Nanobody design against 8-oxo-dGTP diphosphatase

The target was a bacterial 8-oxo-dGTP diphosphatase, an enzyme that breaks down an oxidized nucleotide before it can enter DNA. The site covered several strands and the neighbouring loops and helices.

Target sequence: MTGTTIKAPLAVCAAVIEKEGKVLLTQRPHGKQQGGFWEFPGGKIDPGESPHQSLKRELSEELAIEIEIDSLLETVYYHYDWGSVLIIAYLCRWTAGELAHIEVADHAWATPEQFSGYHILPADQPILDRLRSRYSEKSTKMNRKREKEMSQSTS

Starting nanobody (VHH) sequence: QVQLQESGGGVVGPGGSLRLACAFSGRTSDDLLMAWFRQTPGEERDFVAAILLAFGSTSYGDFVEGRFTITRDNAKNTVNLQMNFLKPEDTADYYCAAISVDPLGPVYLYWGQGTQVTVSS

This is the structural model for those sequences.
Amino acid sequence: MTGTTIKAPLAVCAAVIEKEGKVLLTQRPHGKQQGGFWEFPGGKIDPGESPHQSLKRELSEELAIEIEIDSLLETVYYHYDWGSVLIIAYLCRWTAGELAHIEVADHAWATPEQFSGYHILPADQPILDRLRSRYSEKSTKMNRKREKEMSQSTS
Amino acid sequence: QVQLQESGGGVVGPGGSLRLACAFSGRTSDDLLMAWFRQTPGEERDFVAAILLAFGSTSYGDFVEGRFTITRDNAKNTVNLQMNFLKPEDTADYYCAAISVDPLGPVYLYWGQGTQVTVSS
């Protein structure tokens, strides 16, 4: 029985903040690497931080808001020519603060149908796909419920 | 802590198949991402496949090209890597890994000892 524990040096956390059927996207500052692209807010986990601590720090630094993590949504291994990144995406709630553009160029609240209108980082695409599937599953369950109700009422 | 044990490596001809298994024990949590990496001498480890235990969602490295499948055995604490249509360039040491994604704890990456896969004509 063997195992080696090492710290994960390139872990990145992303906050998926849901509000009234929309999720928060932020735009990377112009003049930075991949400037102008849209992404889920977050960043690299600092040494000694948990994902919760990292996201609370990053959202305060970028947007001046407070959040809480509700659950794990998705993970992404994304391969760049220089290496791979582990992105850990959490569903989060906005709990306090007034959104300000501190370390972002802009923000938007988007539904899954609106994602194609944003130039989103390729590394975040699996998170978008997970959200599309999540919302499609909700819609499918609602349609089955309606079909059952219609069937029962005509019988 | 998580303990990992790989098995199923061996020698196979081109186009052949192998099934790797990784038994994991210790902390039992749905907050684990289980993964396979591979390494040839003198190279960094390459990502092969991962499965998120909480949802069963999977991802694969680009070189896999649909040839490998990662699955979880629900009756056991085991993840498997089914490798089909093997090529000589798939020759490597294959490592099981577990990544803790608990939002309240540090992110750790645990490694197994590895199992050798050799694809030769």

Residues are numbered sequentially along each chain, not by an antibody scheme. All structures and outcomes were computed, and none was measured experimentally.

At the start, the binder's CDR2 lay along target residues Leu72 to Thr75, its CDR3 reached target Ser50, His52 and Tyr90, and several of its side chains surrounded target Tyr77. Each variant was made from the best design so far and compared with it. Mutations were all in the binder and were carried forward only where stated.

The first variant changed Leu52 to Thr and Pro103 to Val. In CDR2, Leu52 had packed against target Leu72, Glu74 and Thr75. In CDR3, Pro103 had rested on target Ile69 and Tyr90, its backbone hydrogen bonded to Ser50 and His52. Predicted binding dropped sharply. No reliable pose emerged, possibly because two contact points were disturbed at once.

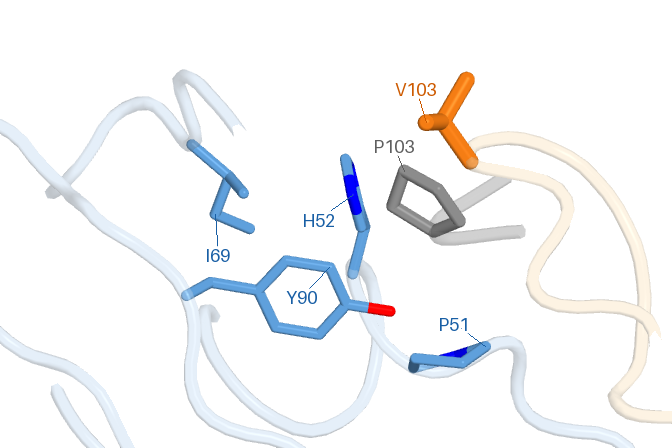
Pro103 to Val (old side chain gray, new orange) beside target Pro51, His52, Ile69 and Tyr90 (blue). Each close-up shows one of several predicted models, with close polar atoms joined by dashes; the discussion ignores those that don't recur across predictions.

Gly105 to Val changed a CDR3 residue that grazed target Ser50 and Pro51. The prediction was better than for the starting design, and the mutation was kept. Valine touched those residues just as lightly, while binder Ile99 gained packing on target Leu86. The branched side chain may have helped by restricting the loop's flexibility.

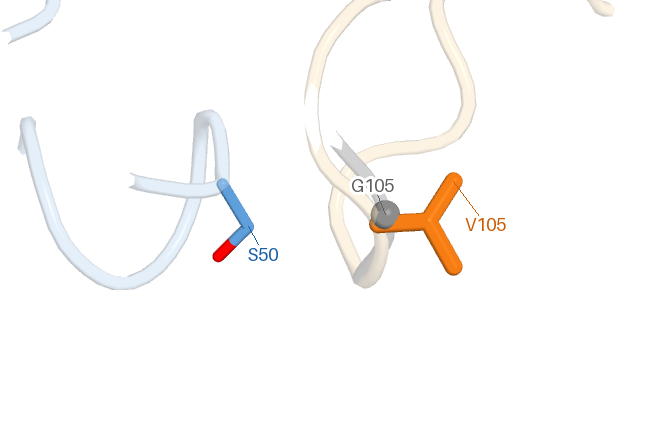
Gly105 to Val near target Ser50.

Asp102 to Phe was paired with Pro106 to Ala, both in CDR3. Asp102 had brushed target Pro51 and Tyr90, and Pro106 had packed on target Glu49. The modelled interaction lost much of its strength, and the binder could not be placed confidently. Removing the proline may have loosened the loop, though the pair left the cause open.

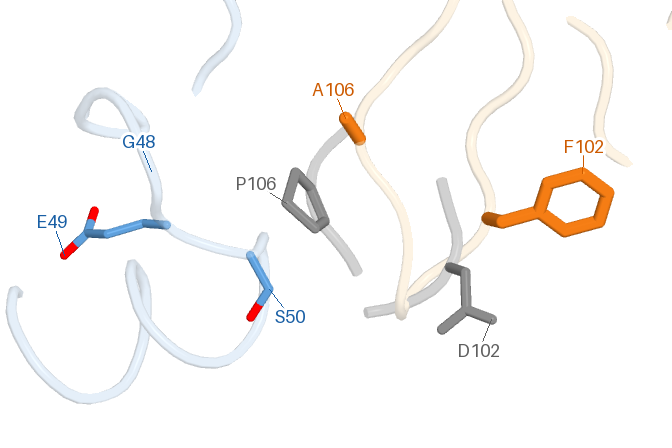
Pro106 to Ala and Asp102 to Phe, with target Gly48, Glu49 and Ser50.

Pro103 to Leu came with Leu104 to Val, replacing the proline over target Ile69 and Tyr90 and a leucine lying on target His52. Predicted binding dropped. Leu103 packed more widely and kept the backbone bond to His52 but lost the one to Ser50, which Val104 only skimmed. Extra packing apparently could not replace the original backbone fit.

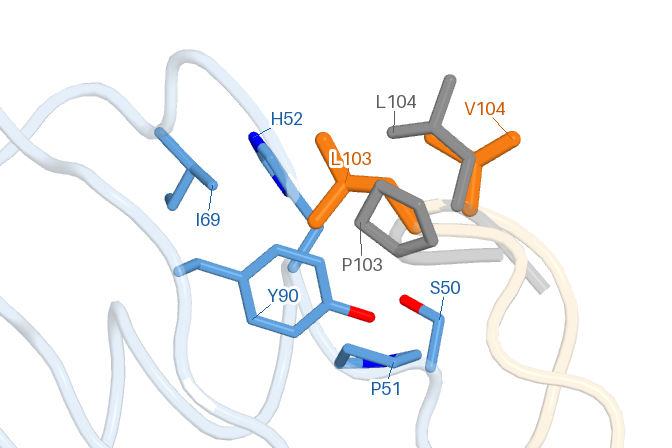
Pro103 to Leu and Leu104 to Val, with target Ser50, Pro51, His52, Ile69 and Tyr90.

Asp30 to Phe altered a CDR1 residue with no steady contact, and Phe55 to Val removed a CDR2 ring from target Leu72 and Leu73. The predicted result was about equivalent to the best design so far. Neither new residue engaged the target, suggesting that the ring's packing was dispensable.

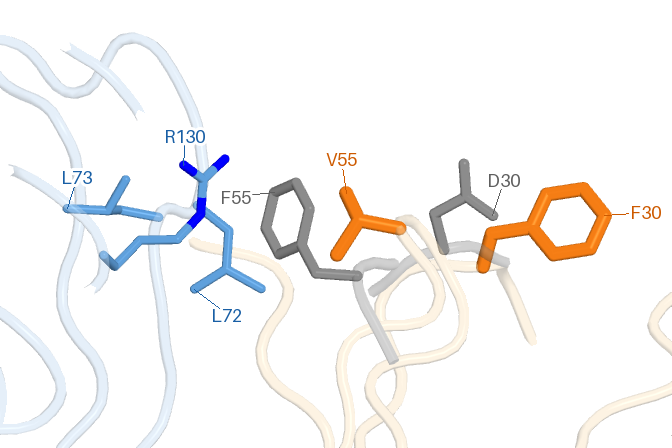
Phe55 to Val and Asp30 to Phe, with target Leu72, Leu73 and Arg130.

The next variant combined Ser59 to Thr, at a CDR2 position without steady contact, and Pro106 to Leu, against target Glu49. The modelled interaction lost strength. Thr59 stayed clear of the target, Leu106 reached Gly48 as well as Glu49, and the pose shifted. Proline's rigidity may have mattered more than leucine's reach.

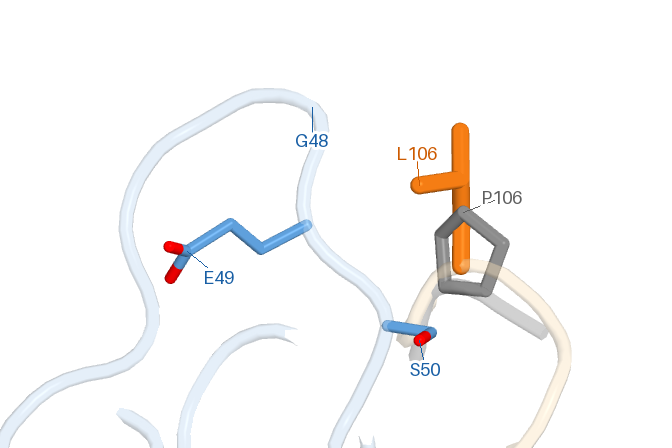
Pro106 to Leu beside target Gly48, Glu49 and Ser50.

Leu104 to Asn and Leu109 to Val replaced CDR3 leucines that then lay on target His52 and Ala8, respectively. Predicted binding rose, and both mutations were kept. Asn104 only brushed Ser50 and His52, while Val109 still packed on Ala8. A polar residue may have suited that polar edge, but the contacts did not explain the gain or show which mutation supplied it.

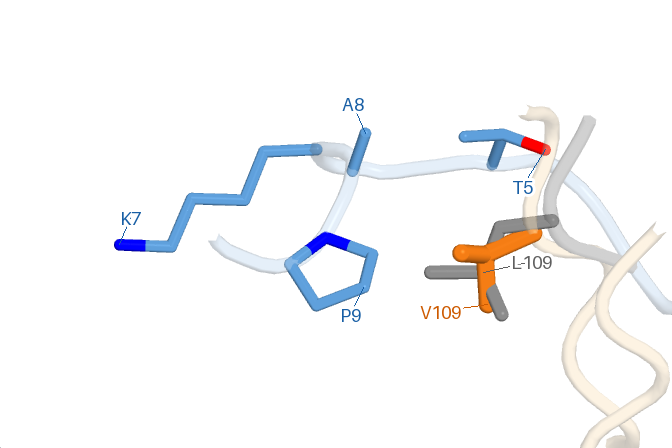
Leu109 to Val near target Thr5, Lys7, Ala8 and Pro9.

Pro103 to Val was then combined with Val109 to Leu, changing the residues over target Ile69 and Tyr90 and over target Ala8. The prediction was far worse than for the best design so far. Val103 kept that packing and the His52 bond but lost the bond to Ser50, as leucine had. Leu109 still met Ala8 and had been tolerated earlier, making the proline's removal the likelier cause.

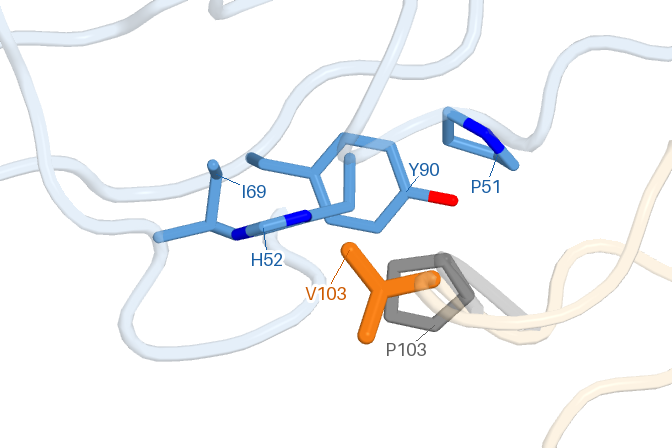
Pro103 to Val among target Pro51, His52, Ile69 and Tyr90.

Pro103 to His and Pro106 to Ser replaced both the proline bonded to target Ser50 and His52 and the one on target Glu49. The modelled interaction weakened greatly, leaving no dependable pose. Without either ring to constrain its backbone, CDR3 probably held its shape poorly.

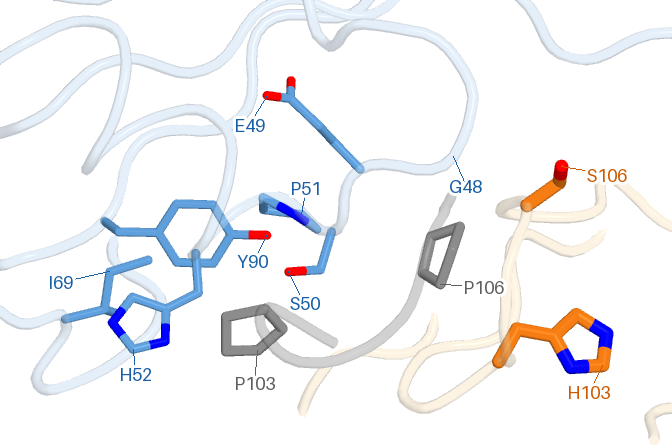
Pro103 to His and Pro106 to Ser, laid onto the earlier pose, with target Gly48 to His52, Ile69 and Tyr90.

Phe55 to Trp enlarged the ring on target Leu72 and Leu73, and Val109 to Gln replaced the side chain on target Ala8. Predicted binding fell. Trp55 kept the same partners, Gln109 merely grazed Ala8 and Pro9, and target Thr75 passed from binder Leu52 to Leu33. Either a polar group on a nonpolar patch or crowding in CDR2 could have been responsible.

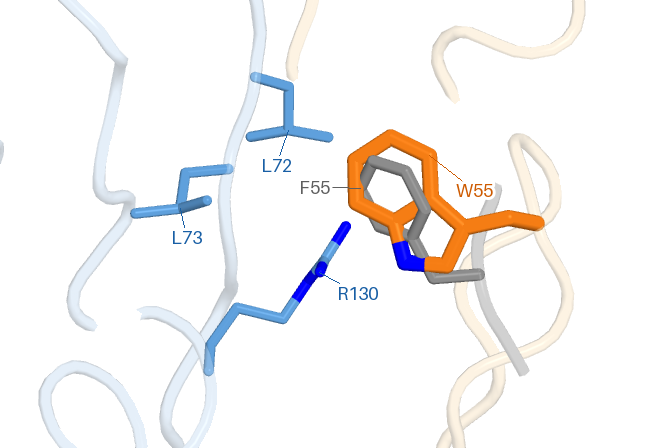
Phe55 to Trp beside target Leu72, Leu73 and Arg130.

Asp102 to Phe was made alone, at the position skimming target Pro51 and Tyr90. The prediction was roughly equivalent to the best design so far. The ring touched them no more than aspartate had, while binder Phe55 gained target Arg130 and Val109 lost Ala8. This tolerance pointed to Pro106 to Ala as the trouble in the earlier pair, although the background had since changed.

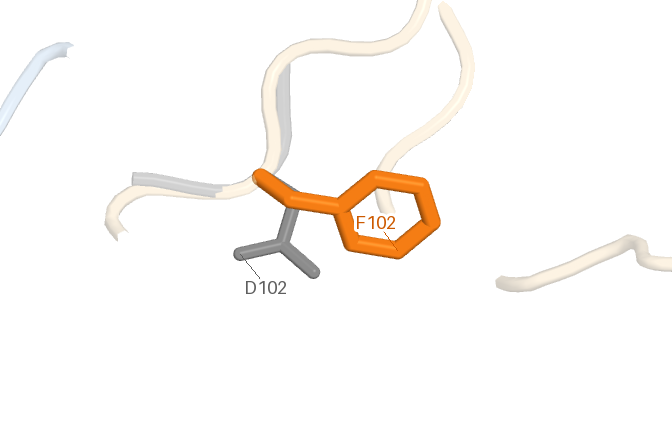
Asp102 to Phe, with no target residue close enough to draw.

Leu52 to Tyr and Pro106 to Asn changed the residues against target Leu72, Glu74 and Thr75 and against target Glu49. The modelled interaction became far weaker, with no confident placement. Tyrosine may have been too bulky for the leucine's spot, and CDR3 had again lost a proline.

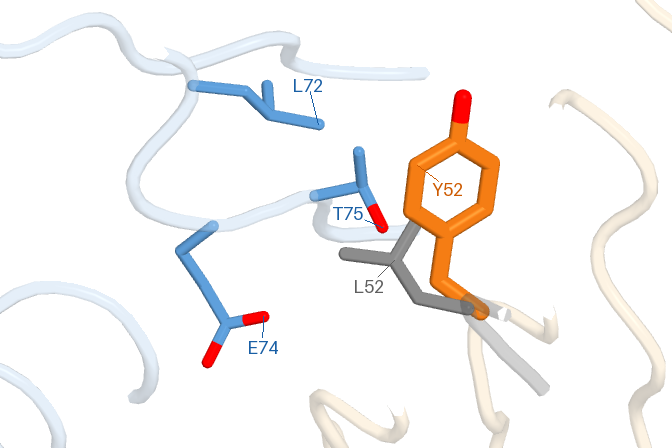
Leu52 to Tyr beside target Leu72, Glu74 and Thr75.

In CDR1, Asp31 to Ile changed a residue without steady contact, and Leu33 to Met changed one then packed on target Leu86. Predicted binding dropped steeply. Ile31 made no lasting contact, and Met33 reached Tyr77 as well as Leu86. However, binder Leu52 left target Leu72, and the hydrogen bonds from binder Ser57 to Glu74 and from Val101 to Tyr90 disappeared. The longer methionine may have pushed neighbouring loops out of position.

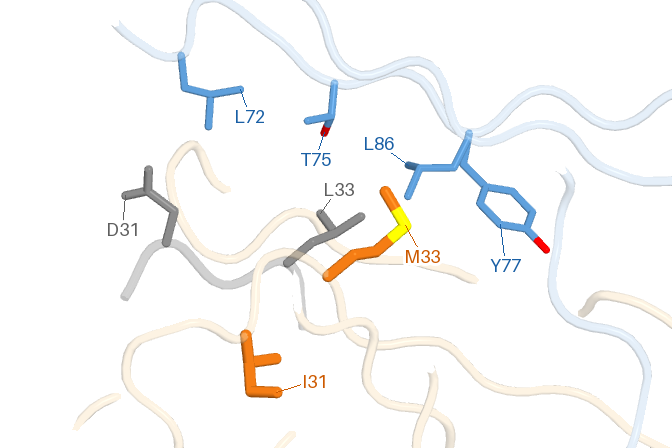
Leu33 to Met and Asp31 to Ile, with target Leu72, Thr75, Tyr77 and Leu86.

Ser57 to Val replaced the CDR2 hydroxyl bonded to target Glu74, and Val107 to Thr altered a CDR3 residue just touching target Ile45, Pro51 and Ile88. The prediction was far worse than for the best design so far, and no trustworthy pose was found. Both plausibly mismatched their surroundings, putting a nonpolar group by a carboxylate and a hydroxyl in a hydrophobic pocket.

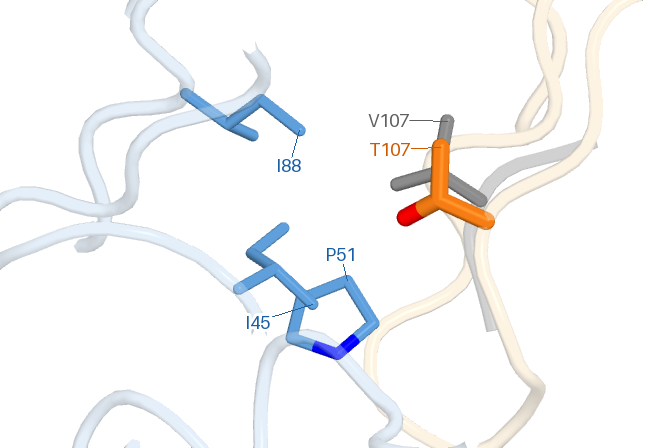
Val107 to Thr facing target Ile45, Pro51 and Ile88.

Thr28 to Ile, at a CDR1 position away from the target, accompanied Val107 to Ile, at the loose contact with target Ile45, Pro51 and Ile88. The modelled interaction gained strength, and both mutations were kept. Ile107 now packed against those residues, while Ile28 stayed clear. Binder Ser59 also packed on target Tyr77 and hydrogen bonded to its backbone, and binder Asp62 met target His79. Better filling of the pocket was the likely reason, though it was not tested alone.

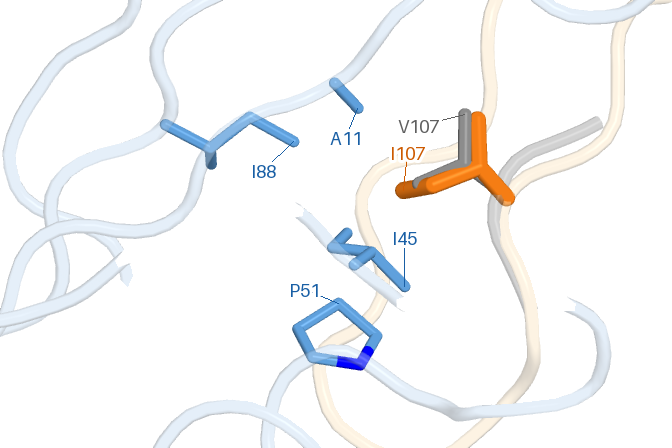
Val107 to Ile among target Ala11, Ile45, Pro51 and Ile88.

Ala54 to Leu lengthened a CDR2 side chain that just reached target Leu72. Predicted binding stayed about level. Leu54 did pack on Leu72, but perhaps added little because other binder residues already covered it.

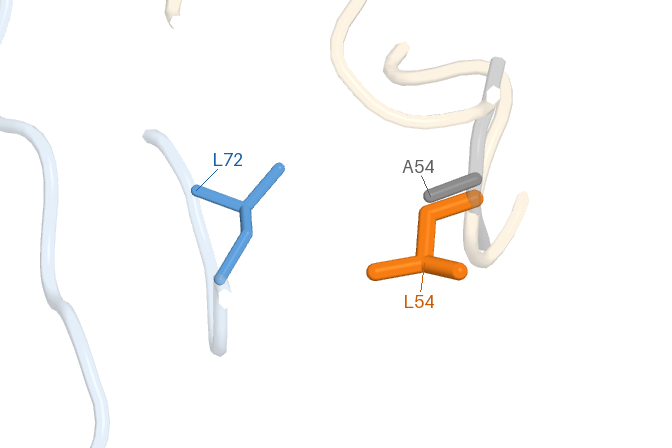
Ala54 to Leu beside target Leu72.

Val101 to Pro and Asn104 to Tyr both fell in CDR3. Val101 had packed on target Leu72 and Ile88 with a backbone bond to Tyr90, and Asn104 had brushed target Ser50 and His52. The prediction was much worse than for the best design so far. Pro101 kept the valine's contacts, and Tyr104 packed on His52 and bonded to the Ile69 backbone, but binder Ser59 lost its hold on target Tyr77. Loop strain may have tilted the binder, though the local contacts did not explain the loss.

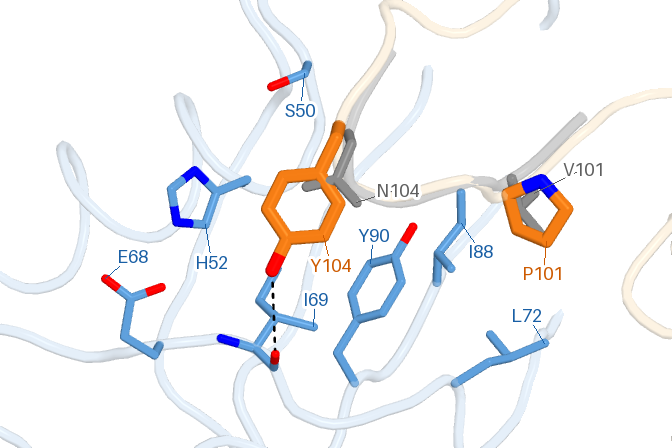
Val101 to Pro and Asn104 to Tyr, with target Ser50, His52, Glu68, Ile69, Leu72, Ile88 and Tyr90.

Val105 to Gly restored the original residue beside the lightly touched target Ser50 and Pro51. The modelled interaction lost strength. Local contact was unchanged and binder Asp31 and Pro103 gained packing, but binder Leu33, Ser59 and Asp62 lost theirs on target Leu86, Tyr77 and His79. Valine again seemed to act through loop shape.

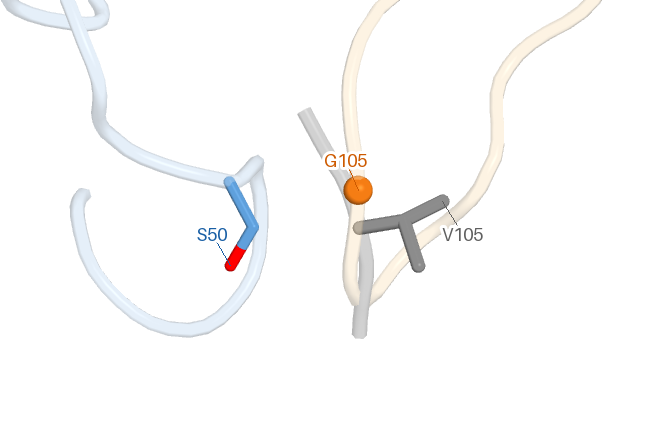
Val105 to Gly near target Ser50.

The best design overall carried Thr28 to Ile, Leu104 to Asn, Gly105 to Val, Val107 to Ile and Leu109 to Val. It was predicted to bind far better than the start, with a confidently modelled interface.

Final sequence: QVQLQESGGGVVGPGGSLRLACAFSGRISDDLLMAWFRQTPGEERDFVAAILLAFGSTSYGDFVEGRFTITRDNAKNTVNLQMNFLKPEDTADYYCAAISVDPNVPIYVYWGQGTQVTVSS

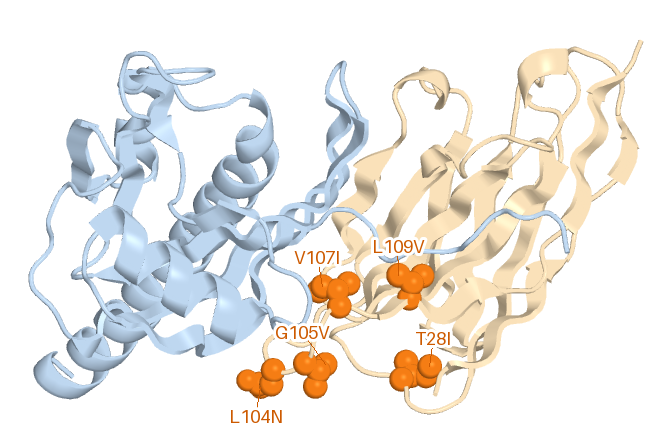
The final complex, with the target pale blue, the binder pale orange and side chains differing from the start as orange spheres.

The predictions favored a constrained CDR3 against the target's Glu49 to His52 stretch, with binder Pro103 making backbone bonds, Pro106 on Glu49, and valine rather than glycine at 105. They favored hydrophobic side chains of modest size, namely binder Ile107 against target Ile45, Pro51 and Ile88, Val101 on Leu72 and Ile88, Leu52 along Leu72, Glu74 and Thr75, and Leu33 on Leu86. Small hydroxyls suited binder positions 57 and 59, bonding to target Glu74 and the Tyr77 backbone.

Added bulk at binder positions 54 and 102 brought no predicted benefit. The changes to avoid were replacing either CDR3 proline, resizing Leu52, lengthening Leu33, removing the Ser57 hydroxyl and putting polar residues at 107 or 109, although each was seen only alongside another mutation.